# Nanobody mutations against a lipoyl-binding domain

The target is a lipoyl-binding domain-containing protein from Alphaproteobacteria.

Target sequence: MTPIVVPEGLWEDGEDAVLSSWLYGEGDAVAEGSVVAEVMVGKTSYEMTAPAAGSLRIAVSEEAEVAGGTVIGHIA

Starting nanobody (each chain is numbered sequentially): QVQLQESGGGLVQAGGSLRLSCATSTHDADKYTFAWFRQAPGKEREFVAVLSWKYDRTDYANSVKNRFTISRDNAKNTVYLQMNSLKPEDTAVYYCAARRGTMLRTDEEDYDNWGQGTQVTVSS

In silico complex, binder last:
């Protein structure tokens, strides 16, 4: 299983960041590079991409607070 | 792999109105952002309006602001473009486009699902 990790350094430390949307559901097939989730920081959205092809496993719910380094899911 | 089918184009007198429809094939429209683009003869395709389905957020090209309204209908799985106060400059083929995501995108390169287009002709 390959972790989906929020990249470090996209925004300033200490800002509130929220996983705003999952664009695929649990068990959905995704390709490497597919945008699978969006993270909202203030008024800015950042795209989270699949690190590998496979089945999506969701670990963090929509609206949950996240930070750089958070594992939000896995590719199985 | 979203199929998009535009309709509602036609000939209309300047100052008139038309409503374009874009029927979508997807059962998860709330995962998509939809946009209208248009292409006049001899010109490049240009952004018109965009809607993020989940949040019902919208944006418009300056040339159509306050005249055009993009909207959606959950029950009919359809995106609309209401075009009021039409001008001869609005004459074009209008295209519906979609991208998975909720962010408002105005560049045509960001869209990977396209309809075939519907002709709008505004006579003076």

All structures and binding effects described here are computed predictions rather than measurements.

## 1. Y55->S

Q: Which way does Y55->S, in the binder's CDR2, shift predicted affinity?

A: Downward; affinity likely drops. Y55 hydrogen-bonds to target S21, whereas the serine variant cannot be placed reliably. Serine retains a hydroxyl, so the missing ring may be what matters. The starting sequence remains the working design.

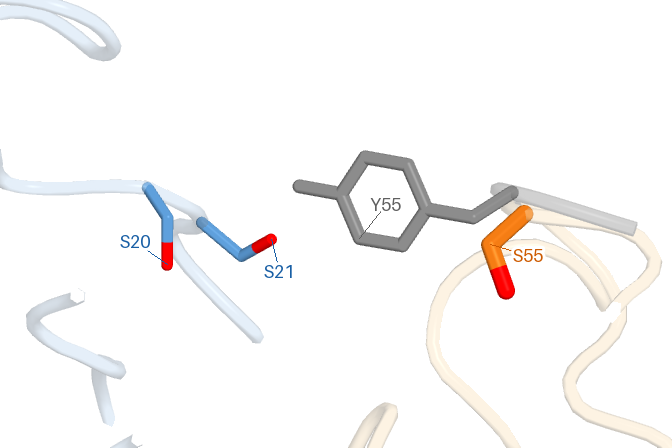
Y55->S beside target S20 and S21, with the old side chain gray, the new one orange and target residues blue. Here and below, any dashes link polar atoms that lie close in one sampled model; some don't hold up in repeat predictions, and the text doesn't count them.

## 2. M103->Y

Q: Would M103->Y, in CDR3, make the binder better?

A: Probably not; it is predicted to be worse. Methionine rests against target S45 and E47, while tyrosine meets only S45. A rigid ring may follow this strand less easily than a flexible chain. M103 stays.

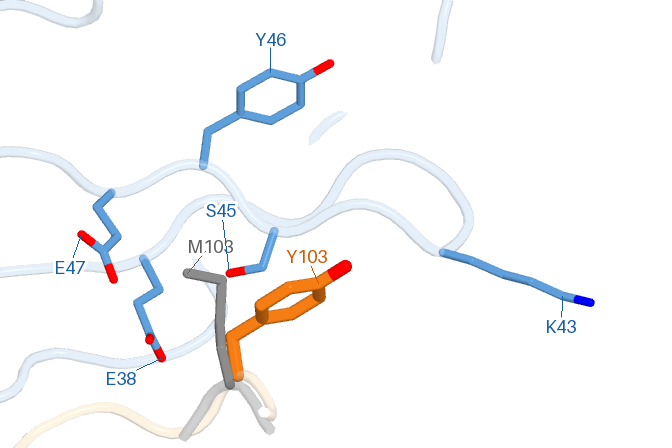
M103->Y with target E38, K43, S45, Y46 and E47.

## 3. R100->Y

Q: Does R100->Y, in CDR3, give stronger predicted binding than the working design?

A: No, modelled binding weakens sharply. R100 lies against target L23 and Y24 and hydrogen-bonds to the L23 backbone. The variant's placement is uncertain, perhaps because tyrosine lacks arginine's flexible reach. R100 stays.

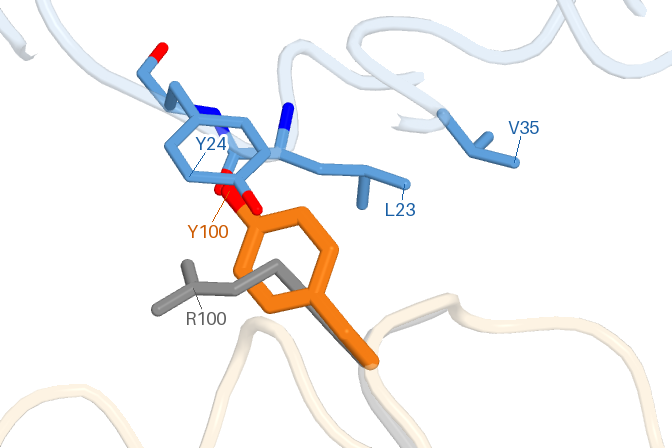
R100->Y overlaid on the earlier design's pose, with target L23, Y24 and V35.

## 4. R100->N

Q: What is the call on R100->N: keep, cut or indifferent?

A: Cut; predicted binding is far worse. No dependable binding arrangement emerges. Asparagine can donate hydrogen bonds, but is probably too short to reach the target's L23 backbone while covering L23 and Y24.

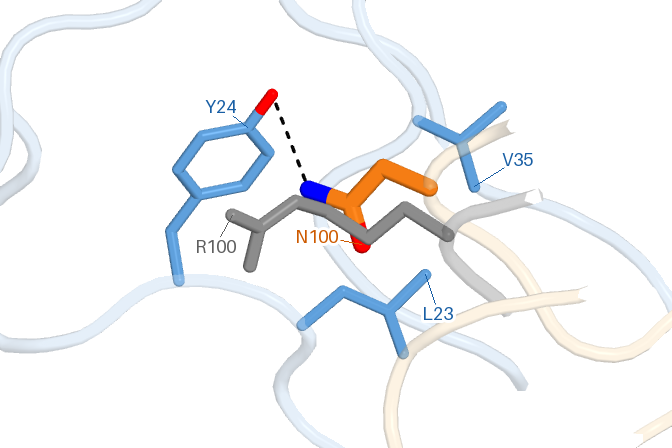
R100->N near target L23, Y24 and V35.

## 5. K31->F

Q: In which direction does K31->F, in CDR1, move predicted affinity?

A: Upward; affinity likely rises. Lysine hydrogen-bonds to the target's W22 backbone and touches L23. Phenylalanine gives up that bond but sits against W22, L23 and Y24, suggesting that this aromatic, nonpolar patch rewards broader hydrophobic contact. F31 joins the working design.

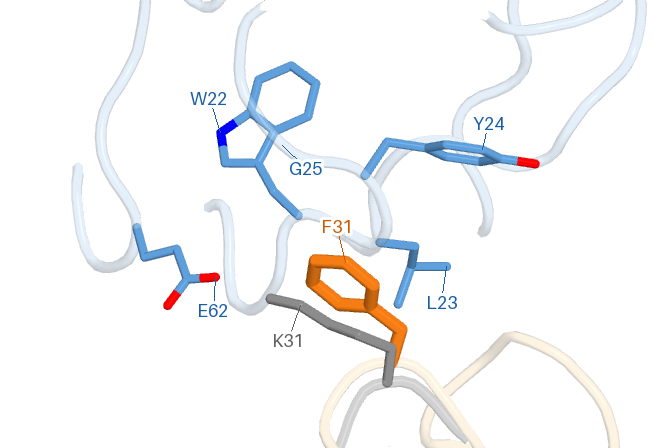
K31->F with target W22, L23, Y24, G25 and E62.

## 6. F31->H

Q: Would F31->H improve the binder?

A: Probably not; it looks far worse in the prediction. Phenylalanine's fit against target W22, L23 and Y24 gives way to an uncertain placement. Histidine is aromatic too, but may be too polar for this patch. F31 stays.

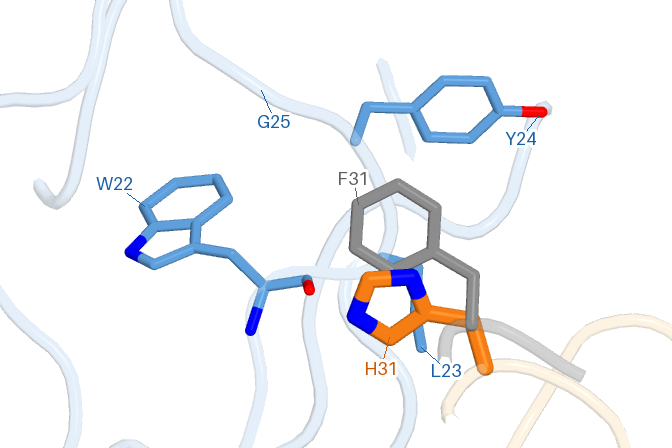
F31->H beside target W22, L23, Y24 and G25.

## 7. R99->W

Q: Is R99->W, in CDR3, expected to strengthen binding over the working design?

A: No, predicted binding weakens greatly. R99 forms a salt bridge with target E47, and the variant has no trustworthy bound position. Tryptophan removes the positive charge and adds bulk, either of which could be responsible. R99 is retained.

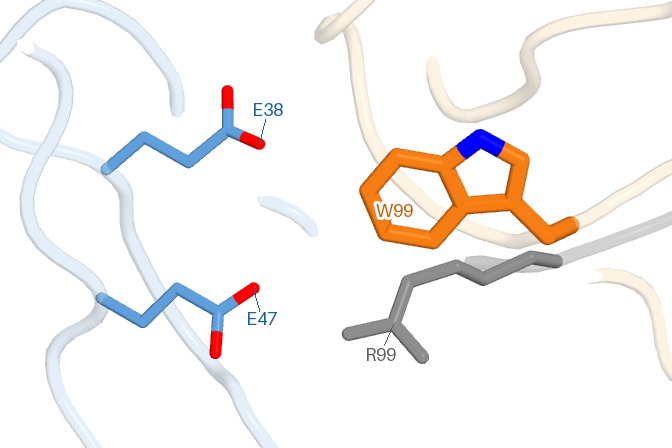
R99->W with target E38 and E47.

## 8. T102->F

Q: Keep, cut or indifferent: where does T102->F, in CDR3, fall?

A: Cut; computed binding worsens greatly. T102 nestles against target E38, hydrogen-bonding through both backbone and side chain. The variant cannot be positioned with confidence. Phenylalanine has no hydroxyl to offer the carboxylate and may crowd the backbone contact.

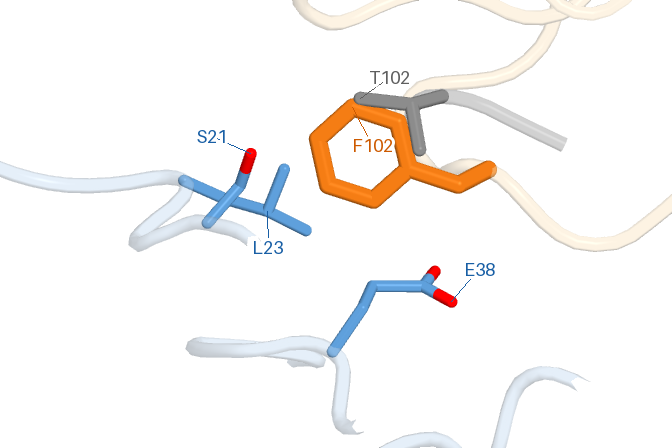
T102->F near target S21, L23 and E38.

## 9. R100->Y alongside F31

Q: With F31 now in the binder, which way does R100->Y shift predicted affinity?

A: Downward; affinity likely drops steeply. Here R100 hydrogen-bonds to target Y24 in addition to its earlier contacts, and tyrosine again leaves the complex ill-defined. F31 on the same patch apparently cannot compensate, so R100 remains.

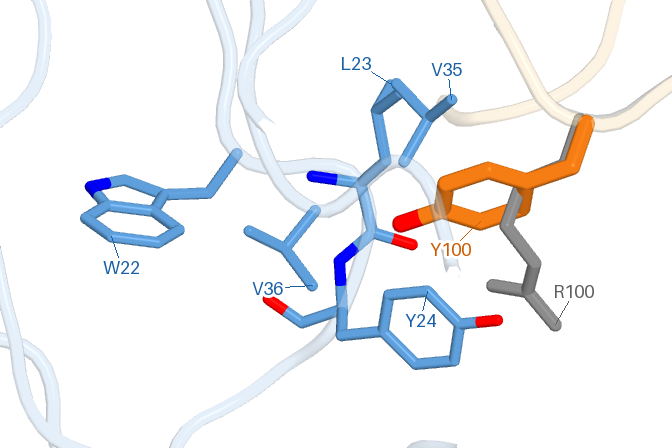
R100->Y overlaid on the earlier design's pose, with target W22, L23, Y24, V35 and V36.

## 10. Y55->W

Q: Would Y55->W make a better binder?

A: Probably, yes; predicted binding improves. In the working design, Y55 hydrogen-bonds to target S21 and the S20 backbone, while tryptophan only grazes those residues. The contacts do not explain the gain. W55 is carried forward.

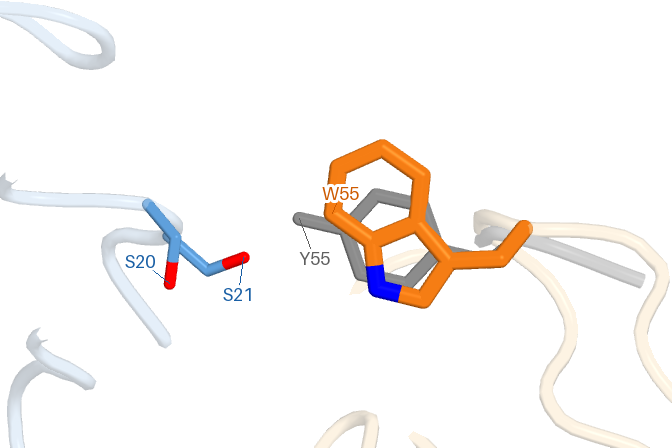
Y55->W beside target S20 and S21.

## 11. T102->Y

Q: Does T102->Y bring tighter modelled binding than the working design has?

A: No, binding is predicted to be much weaker. Threonine's close, hydrogen-bonded fit with target E38 is replaced by no reliable arrangement. Tyrosine has a hydroxyl yet fares poorly like phenylalanine, which points to ring bulk as a likely problem. T102 stays.

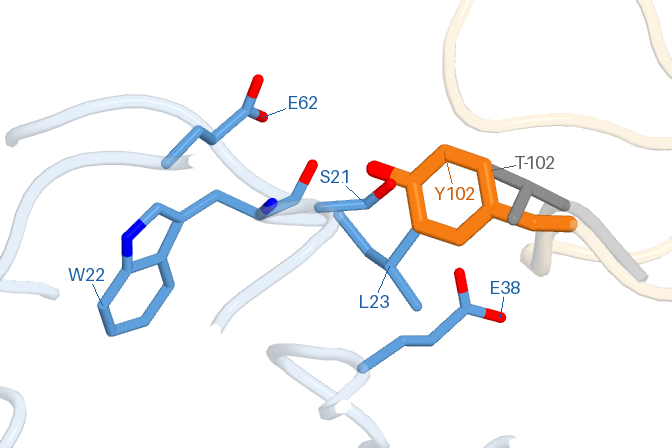
T102->Y overlaid on the earlier design's pose, with target S21, W22, L23, E38 and E62.

## 12. W55->V

Q: What is the verdict on W55->V: keep, cut or indifferent?

A: Cut; expected binding falls sharply. Tryptophan brushes target S20 and S21, while valine makes no lasting contact. Binder K54 also loses its hydrogen bond to target S21, and binder T102 its packing against target E38. A large ring here may support other contacts indirectly.

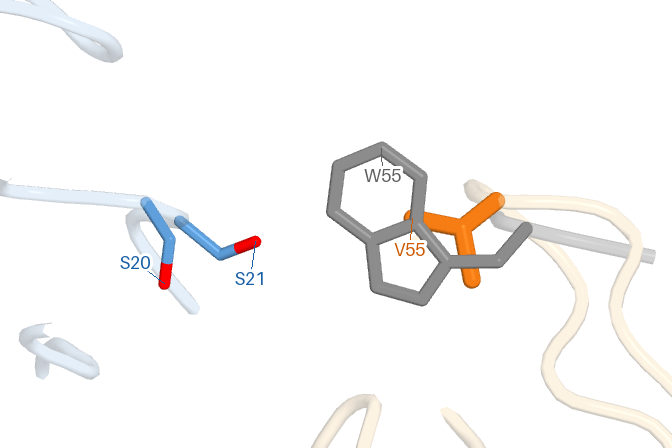
W55->V with target S20 and S21.

## 13. G101->K

Q: Where does G101->K, in CDR3, send predicted affinity?

A: Downward, likely by a lot. Glycine lightly touches target L23 and E38, and the lysine variant finds no convincing placement. Despite the nearby negative charge, the loop may lack room for a side chain or need glycine's backbone freedom. G101 stays.

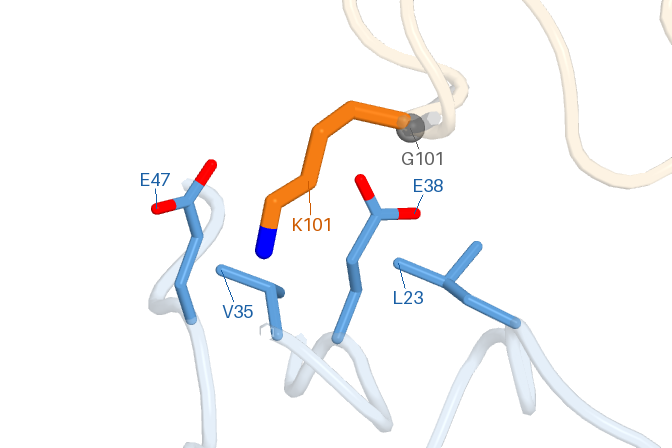
G101->K overlaid on the earlier design's pose, with target L23, V35, E38 and E47.

## 14. F31->G

Q: Would the binder benefit from F31->G?

A: Probably not; it is predicted to be far worse. The mutation removes the ring covering target W22, L23 and Y24, and the bound position becomes unclear. Lost hydrophobic packing is a plausible cause. F31 remains.

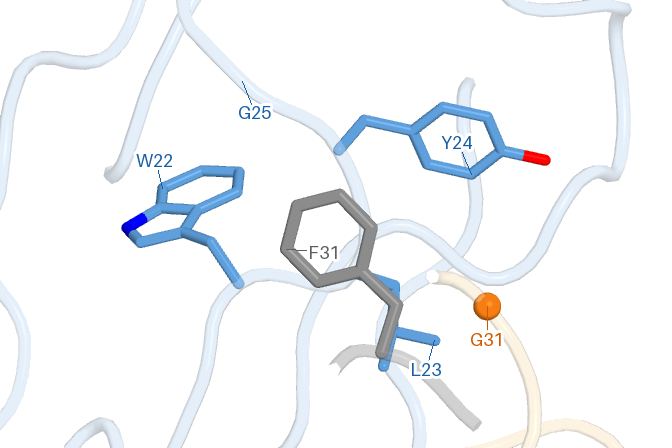
F31->G near target W22, L23, Y24 and G25.

## 15. K54->L

Q: Does K54->L, in CDR2, strengthen predicted binding relative to the working design?

A: No, computed binding weakens greatly. K54 hydrogen-bonds to target S21 and the S20 backbone and forms a salt bridge with target E62. Leucine's side chain can do none of this, which probably explains the variant's doubtful placement. K54 is retained.

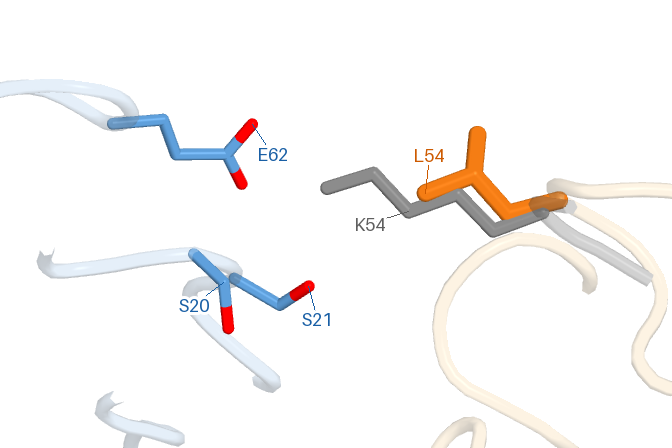
K54->L overlaid on the earlier design's pose, with target S20, S21 and E62.

## 16. D30->S

Q: How would you call D30->S, in CDR1: keep, cut or indifferent?

A: Keep; predicted binding improves. Neither residue touches the target consistently, so contacts offer no explanation. Removing a negative charge might help against an acidic target, but that is conjecture. S30 enters the working design.

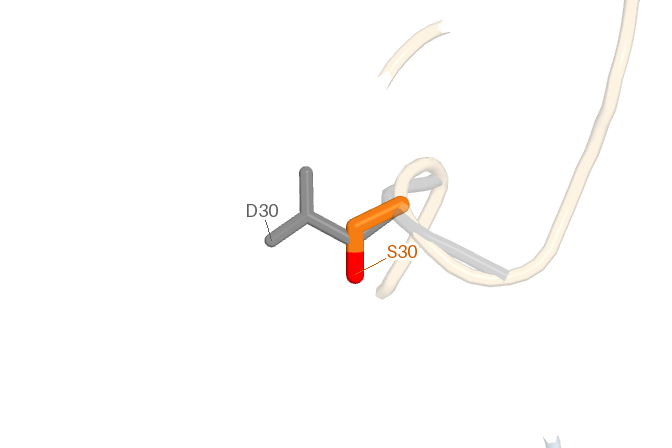
D30->S, with no target residue close enough to be drawn.

## What this target wants

The best design combines D30->S, K31->F and Y55->W. It is predicted to bind far better than the starting nanobody, and its interface is modelled with confidence.

Final sequence: QVQLQESGGGLVQAGGSLRLSCATSTHDASFYTFAWFRQAPGKEREFVAVLSWKWDRTDYANSVKNRFTISRDNAKNTVYLQMNSLKPEDTAVYYCAARRGTMLRTDEEDYDNWGQGTQVTVSS

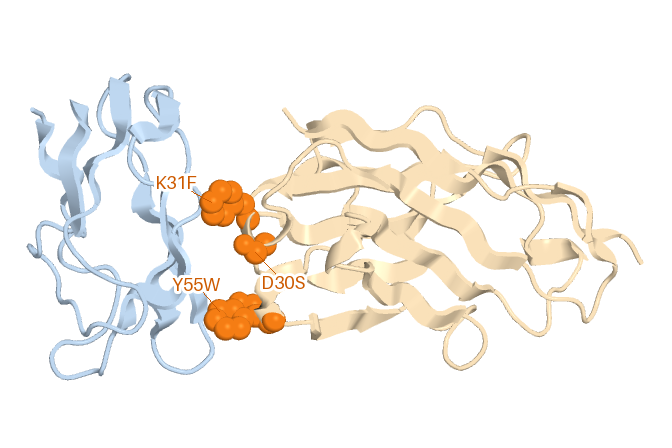
The final complex, with the target pale blue, the binder pale orange and side chains that differ from the start as orange spheres.

The predictions favor positive binder side chains facing the target's glutamates: K54 at E62, and R99 and R105 at E47, although R105 is never varied. Target E38 appears best served by the small, hydrogen-bonding T102. Over the target's W22, L23 and Y24 patch, the preferred pairing is a nonpolar ring at binder position 31 and a long hydrogen-bond donor, arginine, at 100.

Elsewhere on the binder, the predictions favor flexible M103 against target S45, glycine at 101, tryptophan at 55 and serine at 30, the last three despite little or no direct contact. They disfavor replacing the charged K54, R99 or R100, putting aromatic rings at 99, 100, 102 or 103, adding a long side chain at 101, shrinking residue 55, and exchanging F31 for a tiny or more polar residue.